Researcher: The target is a bacterial DUF2383 domain-containing protein, and the binder is a 72-residue minibinder.

Target sequence: MKKEDKILVKLNDVFLMNEAIEKTYEKTCEKASNTSTKAFLKEKSLERHNFGEMLQDEIKKFDTNVEESIMTRRRYHLYMKSFSSLLQIENNRDLLNAIYDVELLCIEKYNKLLREINLSLSLCRLLVKQQDNIQNGMRLIKKELVFIK

Starting binder: DKLEELAKELQEVILDKEKSKEVSKKIKDEMKKQGKINDEKEVDAWFAFDIGAYQAQGGDVDILELVEDIAQ

Predicted starting complex, target first:
């Protein structure tokens, strides 16, 4: 098996997850009533748009077009279906907990990719930077959960 | 099969936070026993999100589908 193919599959999975999160956070922001939560979701949706653009730039460096595969469409649909649960949560504390869990899943997907042996330096630096931004957001959610307790 | 039985058990206790945690751990252990887990922490995160969202009345969760999707 080509090692580059293993990296591309996991990188595309991280890209698809970020695209689904971007769209879901935008929609959830529109429905949420809590001002702090709406601001967080808006900011993170914009951040995820940027993440997606940078990840796509890295994907294009590979010679294979994975974006058109049947598996890609199935993975994206899985994320969209799962994350749409956020739209049904009305209680703000419960919504913040669910957002935290989405972000934690995202962290674990980044960790899974970062464990690959032959990541390029540019890709590794990008992934670490994006993961750090996600972790910073998770800390803000925890602070908010303690405050509203 | 055993996973199917555990999935039905989880569905029955999904709103009980204590029992749902116990049954979801049994499902993860059985998935691990069958060699269906590549990343244990990712599986933990998937269960935490989907079960938590359903308990918050935020999701429509089919536990058997979730198990099958995670196993990929």
């Amino acid at each position: 098996m080509k090692k580059e193919d293993k990296i591309l599959v996991k990188l595309n999975d991280v890209f698809l997850m970020n695209e689904a999160i971007e769209k879901t956070y935008e929609k959830t922001c529109e429905k949420a009533s809590n001002t702090s939560t709406k601001a967080f979701l808006k900011e993170k949706s914009l951040e995820r748009h940027n993440f997606g653009e940078m990840l796509q730039d890295e994907i294009k460096k590979f010679d294979t077009n994975v974006e058109e595969s049947i598996m890609t469409r199935r993975r994206y649909h899985l994320y969209m279906k799962s994350f749409s649960s956020l739209l049904q949560i009305e209680n703000n504390r419960d919504l913040l907990n669910a957002i935290y869990d989405v972000e934690l899943l995202c962290i674990e997907k980044y960790n899974k990719l970062l464990r690959e042996i032959n990541l390029s330096l540019s890709l590794c630096r990008l992934l670490v930077k994006q993961q750090d931004n996600i972790q910073n957001g998770m800390r803000l959610i925890k602070k908010e959960l303690v405050f509203i307790k | 099969d055993k996973l199917e039985e555990l999935a039905k058990e989880l569905q029955e206790v999904i709103l009980d936070k204590e029992k749902s945690k116990e049954v979801s751990k049994k499902i993860k252990d059985e998935m691990k026993k069958q060699g269906k887990i590549n990343d244990e922490k990712e599986v933990d995160a998937w269960f935490a999100f989907d079960i938590g969202a359903y308990q918050a009345q935020g999701g429509d969760v089919d536990i058997l589908e979730l198990v099958e999707d995670i196993a990929q």

What is the site like?

Modeller: It is largely helical, with the target's hydrophobic L78, Y79, F83, L86, V102 and L105 among charged residues such as K81, D94, E108 and K109. The binder's third helix places W46 and F49 on this patch, while its fourth pairs E65 with target K81. Every structure and binding effect here is computed, not measured. Each variant is made from the best design so far, the parent.

Researcher: Would A56K with D69L compromise the binder's hold?

Modeller: Unlikely; the predicted hold tightens greatly, and this becomes the parent. K56 forms a salt bridge with target D94, where alanine only packed. D69 lay against target L78; leucine covers L78 and Y79 and adds a backbone hydrogen bond to R75. Both suit their surroundings, but the pose also shifts, and neither can take sole credit.

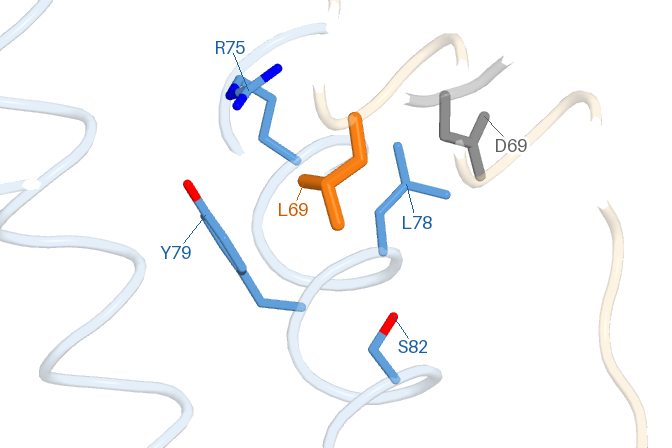
D69L beside target R75, L78, Y79 and S82, with the old side chain gray, the new one orange and target residues blue. Only one of the repeated predictions is pictured each time, with dashes for its possible hydrogen bonds; the discussion ignores those that don't recur across predictions.

Researcher: Do K41E and I70L improve or worsen binding?

Modeller: They worsen predicted binding sharply. K41 only grazed target E108, and glutamate puts a like charge beside it. Position 70 has no lasting target contact either way. Repulsion may contribute, but salt bridges to target D94, K81 and R74 also disappear elsewhere.

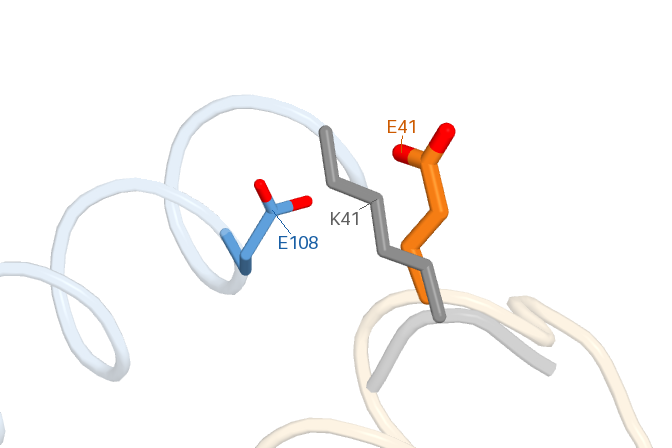
K41E beside target E108.

Researcher: Can the D50N, Q57R, L69P variant out-bind the parent?

Modeller: No, it is predicted to fall far short, with no reliable placement on the target. In the parent, D50 hydrogen-bonds to target S82, Q57 bonds to the backbone of S85, and L69 covers L78 and Y79. Proline may distort the fourth helix, though its effect isn't isolated.

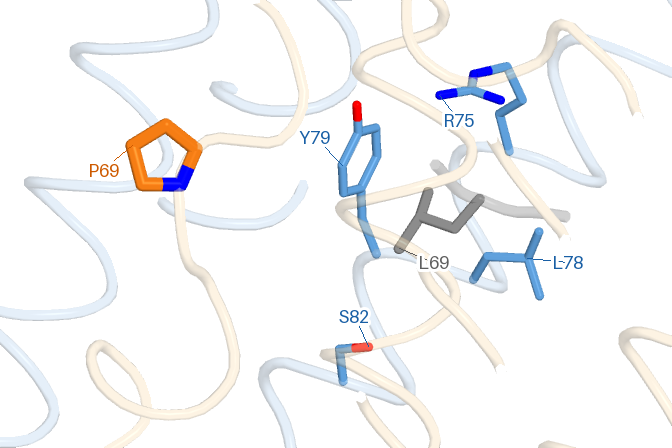
L69P laid onto the parent's pose, near target R75, L78, Y79 and S82.

Researcher: Do W46Y, K56T and L69K tend to improve or spoil binding?

Modeller: They are expected to spoil it badly, and the pose is uncertain. Tyrosine replaces a larger ring touching target M17, Y79, S82, F83 and L105, threonine cannot keep the salt bridge to D94, and lysine brings charge where leucine met hydrophobic residues. Any of these could matter.

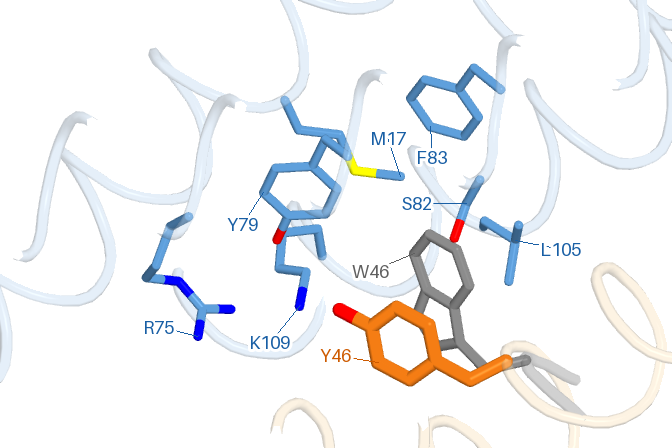
W46Y laid onto the parent's pose, near target M17, Y79, S82, F83 and L105.

Researcher: Would D50Y with Q57M loosen the hold?

Modeller: Yes, the modelled hold weakens. M57 trades a hydrogen bond to the target's S85 backbone for packing against S85, Q88 and I89. Y50 loses the bond to target S82 and finds no steady partner, and links to K81 and D13 go too. The added packing apparently doesn't compensate.

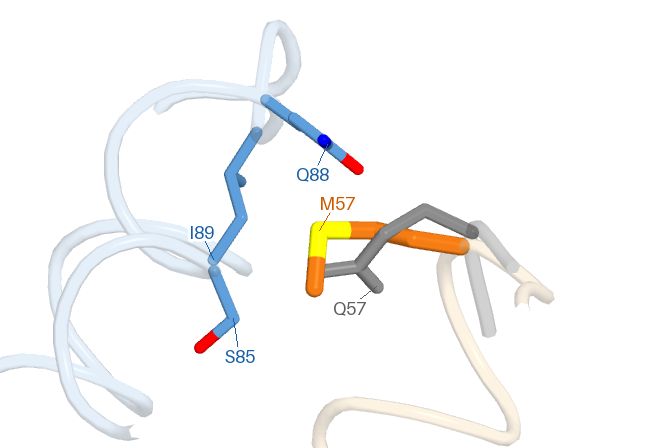
Q57M beside target S85, Q88 and I89.

Researcher: Is binding better or worse with F49L, D60I and L69T?

Modeller: Much worse, by prediction, and no trustworthy pose emerges. The parent's F49 nestles among target F83, L86, D101, V102 and L105, a space leucine may fill less well. D60I removes the charge paired with target K81, and threonine offers L78 and Y79 less hydrophobic surface.

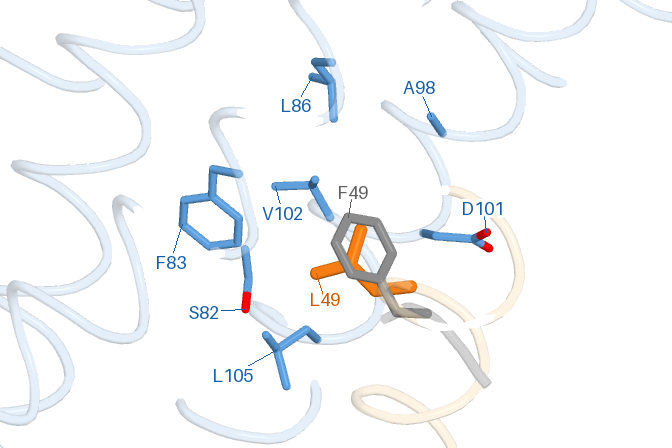
F49L among target F83, L86, D101, V102 and L105.

Researcher: Can A53T, K56G and Q72Y together beat the parent?

Modeller: No, predicted binding falls short. T53 just brushes target S85, as alanine did. Y72 exchanges a hydrogen bond to target D13 for one to the V9 backbone, and rests against V9, D13 and R75. Glycine loses the salt bridge to target D94 and may destabilize the third helix; the bridge to K81 from binder D60 also goes.

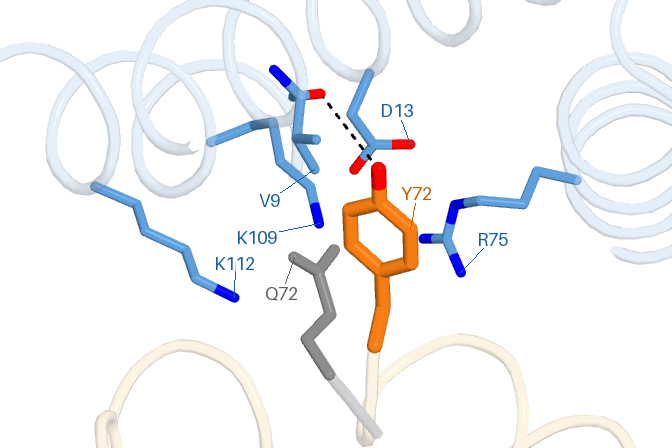
Q72Y near target V9, D13 and R75.

Researcher: Do F49Y, D60W and E65V tend to help or spoil binding?

Modeller: They spoil it severely in the prediction, leaving no dependable pose. The parent's D60 pairs with target K81, and its E65 with R74 and K81; neither replacement is charged. Tyrosine also adds a hydroxyl to a ring that sat in mostly hydrophobic surroundings. Their separate costs are unknown.

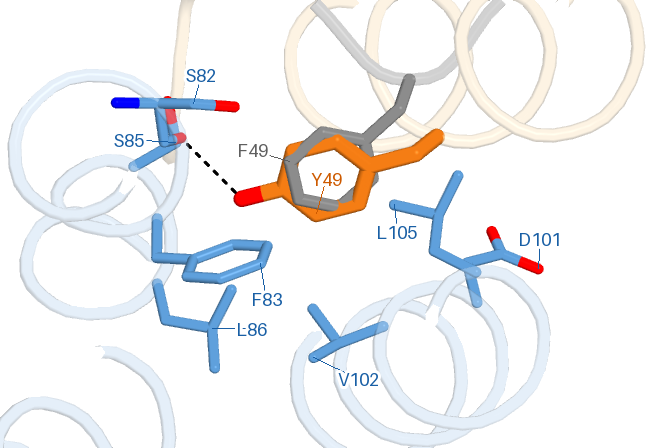
F49Y among target F83, S85, L86, D101, V102 and L105.

Researcher: Would W46Y with F49Y compromise the hold?

Modeller: Yes, the computed hold is far weaker. Y46 keeps target L105 and reaches K109, but leaves M17, Y79, S82 and F83. Y49 gains a hydrogen bond to target S85 while losing F83 and L86. That bond seems a poor exchange for the hydrophobic packing.

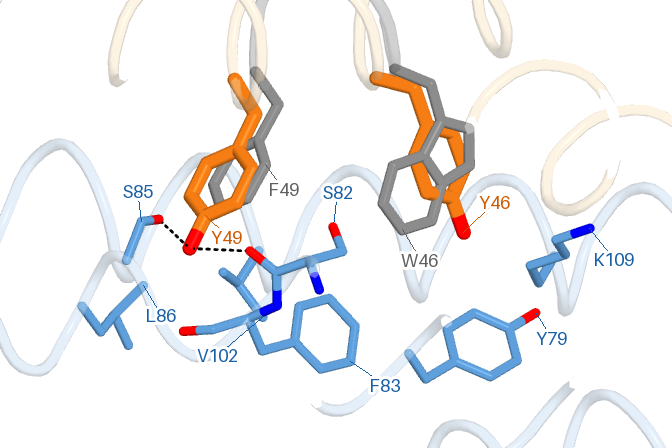
F49Y and W46Y with target Y79, F83, S85, L86 and K109.

Researcher: Can you tell me whether F49W, D50L and E65D improve or worsen binding?

Modeller: They are predicted to worsen it. W49 keeps phenylalanine's neighbours, and D65 retains the salt bridges to target R74 and K81. L50, however, loses the hydrogen bond to target S82, and other binder residues let go of D94, K81 and D13. These polar losses may explain the decline.

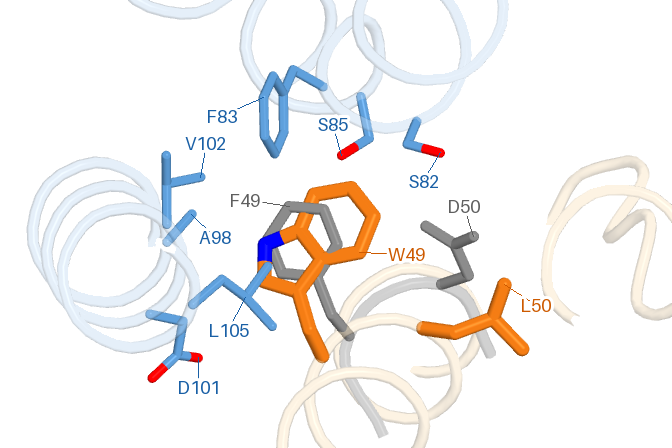
F49W and D50L with target S82, F83, D101, V102 and L105.

Researcher: Can the D50F, A53L, L69A variant out-bind the parent?

Modeller: No, it is expected to fall far behind, and its placement is unresolved. Phenylalanine cannot make D50's hydrogen bond to target S82, and L53 adds bulk where alanine skimmed S85. A69 is probably too short to cover target L78 and Y79 as leucine did.

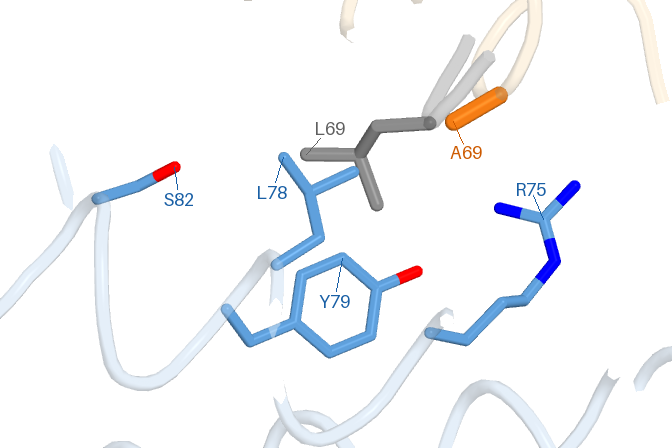
L69A near target R75, L78, Y79 and S82.

Researcher: Does L69N with Q72R tend to improve or spoil binding?

Modeller: It spoils modelled binding heavily. N69 still touches target L78 and adds a hydrogen bond to R75, but loses Y79. R72 gives up target D13 and, despite a backbone hydrogen bond to K112, sits near the positive R74 and R75. Reduced packing and repulsion are both plausible causes.

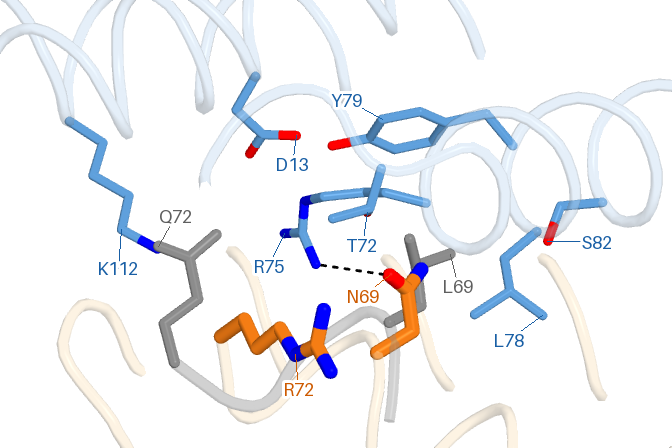
Q72R and L69N with target D13, R75, L78, Y79 and K112.

Researcher: Would W46Y, D50K and L69K weaken the hold?

Modeller: Yes, drastically in the prediction, with no credible pose from which to read new contacts. The mutations shrink the ring on the hydrophobic patch, reverse the charge of target S82's partner, and put a charge where leucine covered L78. The lysines might also be repelled by target R75 and K81.

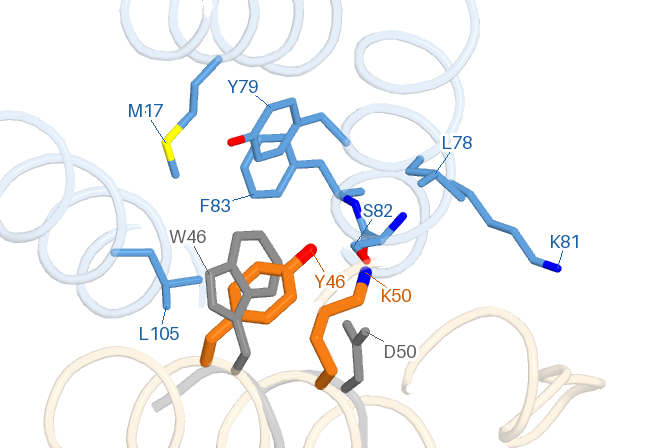
W46Y and D50K laid onto the parent's pose, near target Y79, K81, S82, F83 and L105.

Researcher: Do A45Q, D50N and Q57G improve or worsen binding?

Modeller: They improve predicted binding, and all three pass into the new parent. N50 keeps the hydrogen bond to target S82 and now packs against it too. Q45, like alanine, makes only glancing contact, while G57 drops the bond to target S85 and skims Q88 and I89. The pose shifts, gaining salt bridges to target K112, E108 and R75 and losing others to R115, D94 and K81, so the benefit may lie in the overall fit.

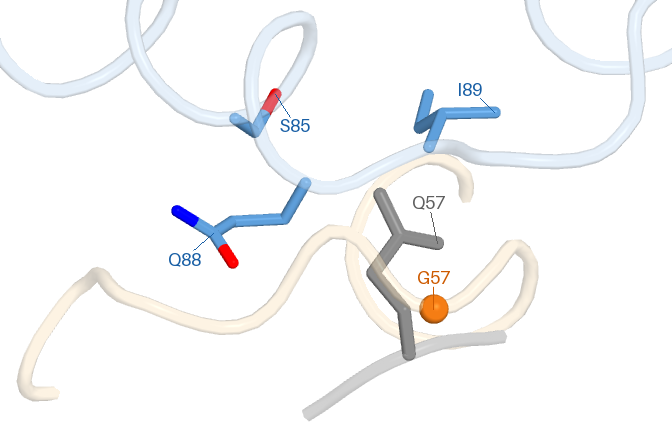
Q57G beside target S85, Q88 and I89.

Researcher: Can the L15K, K41E, W46M variant out-bind this parent?

Modeller: Yes, it is predicted to, and it becomes the parent. M46 keeps target L78, Y79 and L105 but gives up M17, S82 and F83. E41 turns a salt bridge with target E108 into a like-charge pairing, and position 15 has no steady target contact before or after. Binder Q45 and K56 gain packing against E108 and N97, respectively, but the contacts don't readily explain the improvement.

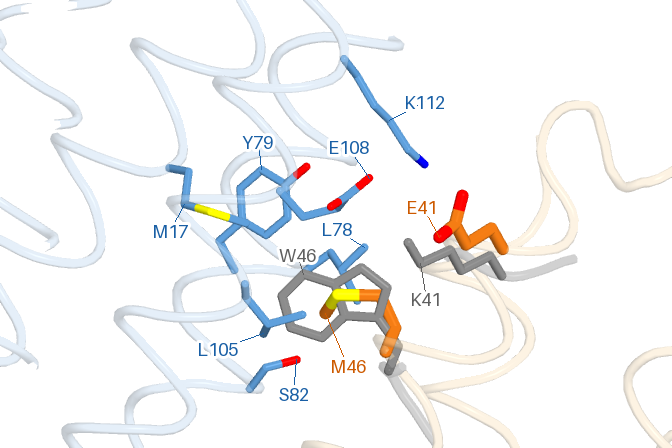
W46M and K41E with target M17, L78, Y79, L105 and E108.

Researcher: Do E41K, G57Q and L69E tend to improve or spoil binding?

Modeller: They are computed to spoil it greatly. K41 regains its salt bridge to target E108, and Q57 packs against I89, which glycine only skimmed. E69 keeps target L78 and bridges to R74 and R75, but loses leucine's contact with H77. Binder K56 also stops packing against D94, N97 and A98. The new charge pairs apparently cannot replace that packing.

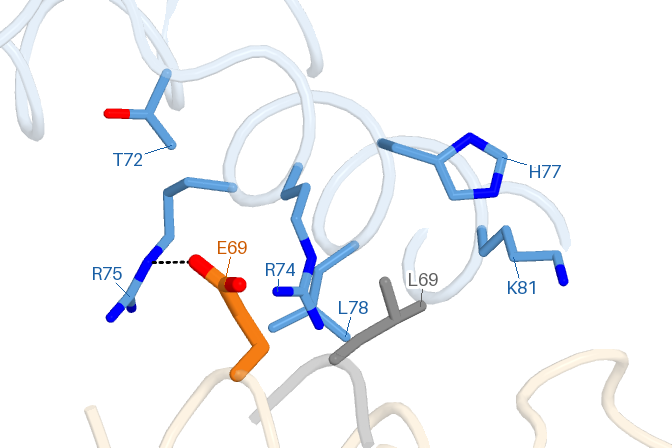
L69E among target R74, R75, H77, L78 and K81.

Researcher: Which design is best overall?

Modeller: The one carrying L15K, K41E, A45Q, W46M, D50N, A56K, Q57G and D69L. It is predicted to bind far better than the start, with a confidently modelled interface.

Final binder: DKLEELAKELQEVIKDKEKSKEVSKKIKDEMKKQGKINDEEEVDQMFAFNIGAYQKGGGDVDILELVELIAQ

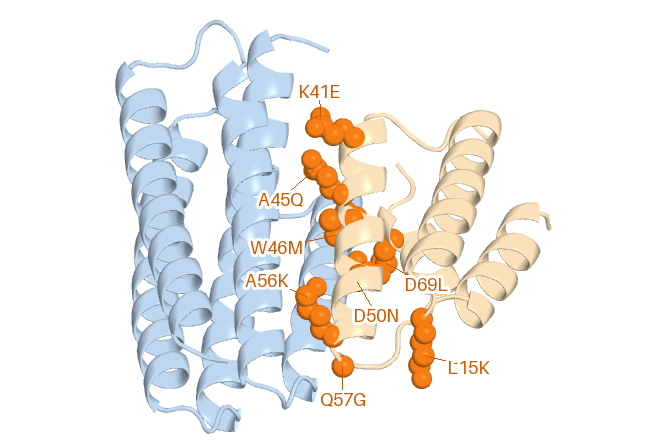
The final complex, with the target pale blue, the binder pale orange and side chains that differ from the start as orange spheres.

Researcher: What does this target want from a binder?

Modeller: Mutations always come in groups here, so individual preferences are inferences. The predictions favor a hydrophobic centre: binder F49 against target F83, V102 and L105, methionine or tryptophan at 46 against Y79 and L105, and leucine at 69 against L78.

Around it, they favor polar partners: asparagine or aspartate at binder position 50 for target S82, lysine at 56 near D94 and D101, and acidic side chains at 39, 42 and 65 facing the target's K112, R75, K109 and K81. Position 41 is ambiguous, since K41E appears in both a gain and a loss.

They argue against replacing binder F49, putting tyrosine at 46, or placing bulky side chains at 50. Every variant that swaps L69 for a charged, polar or small residue, or for proline, has far worse predicted binding, even when it gains hydrogen bonds or salt bridges.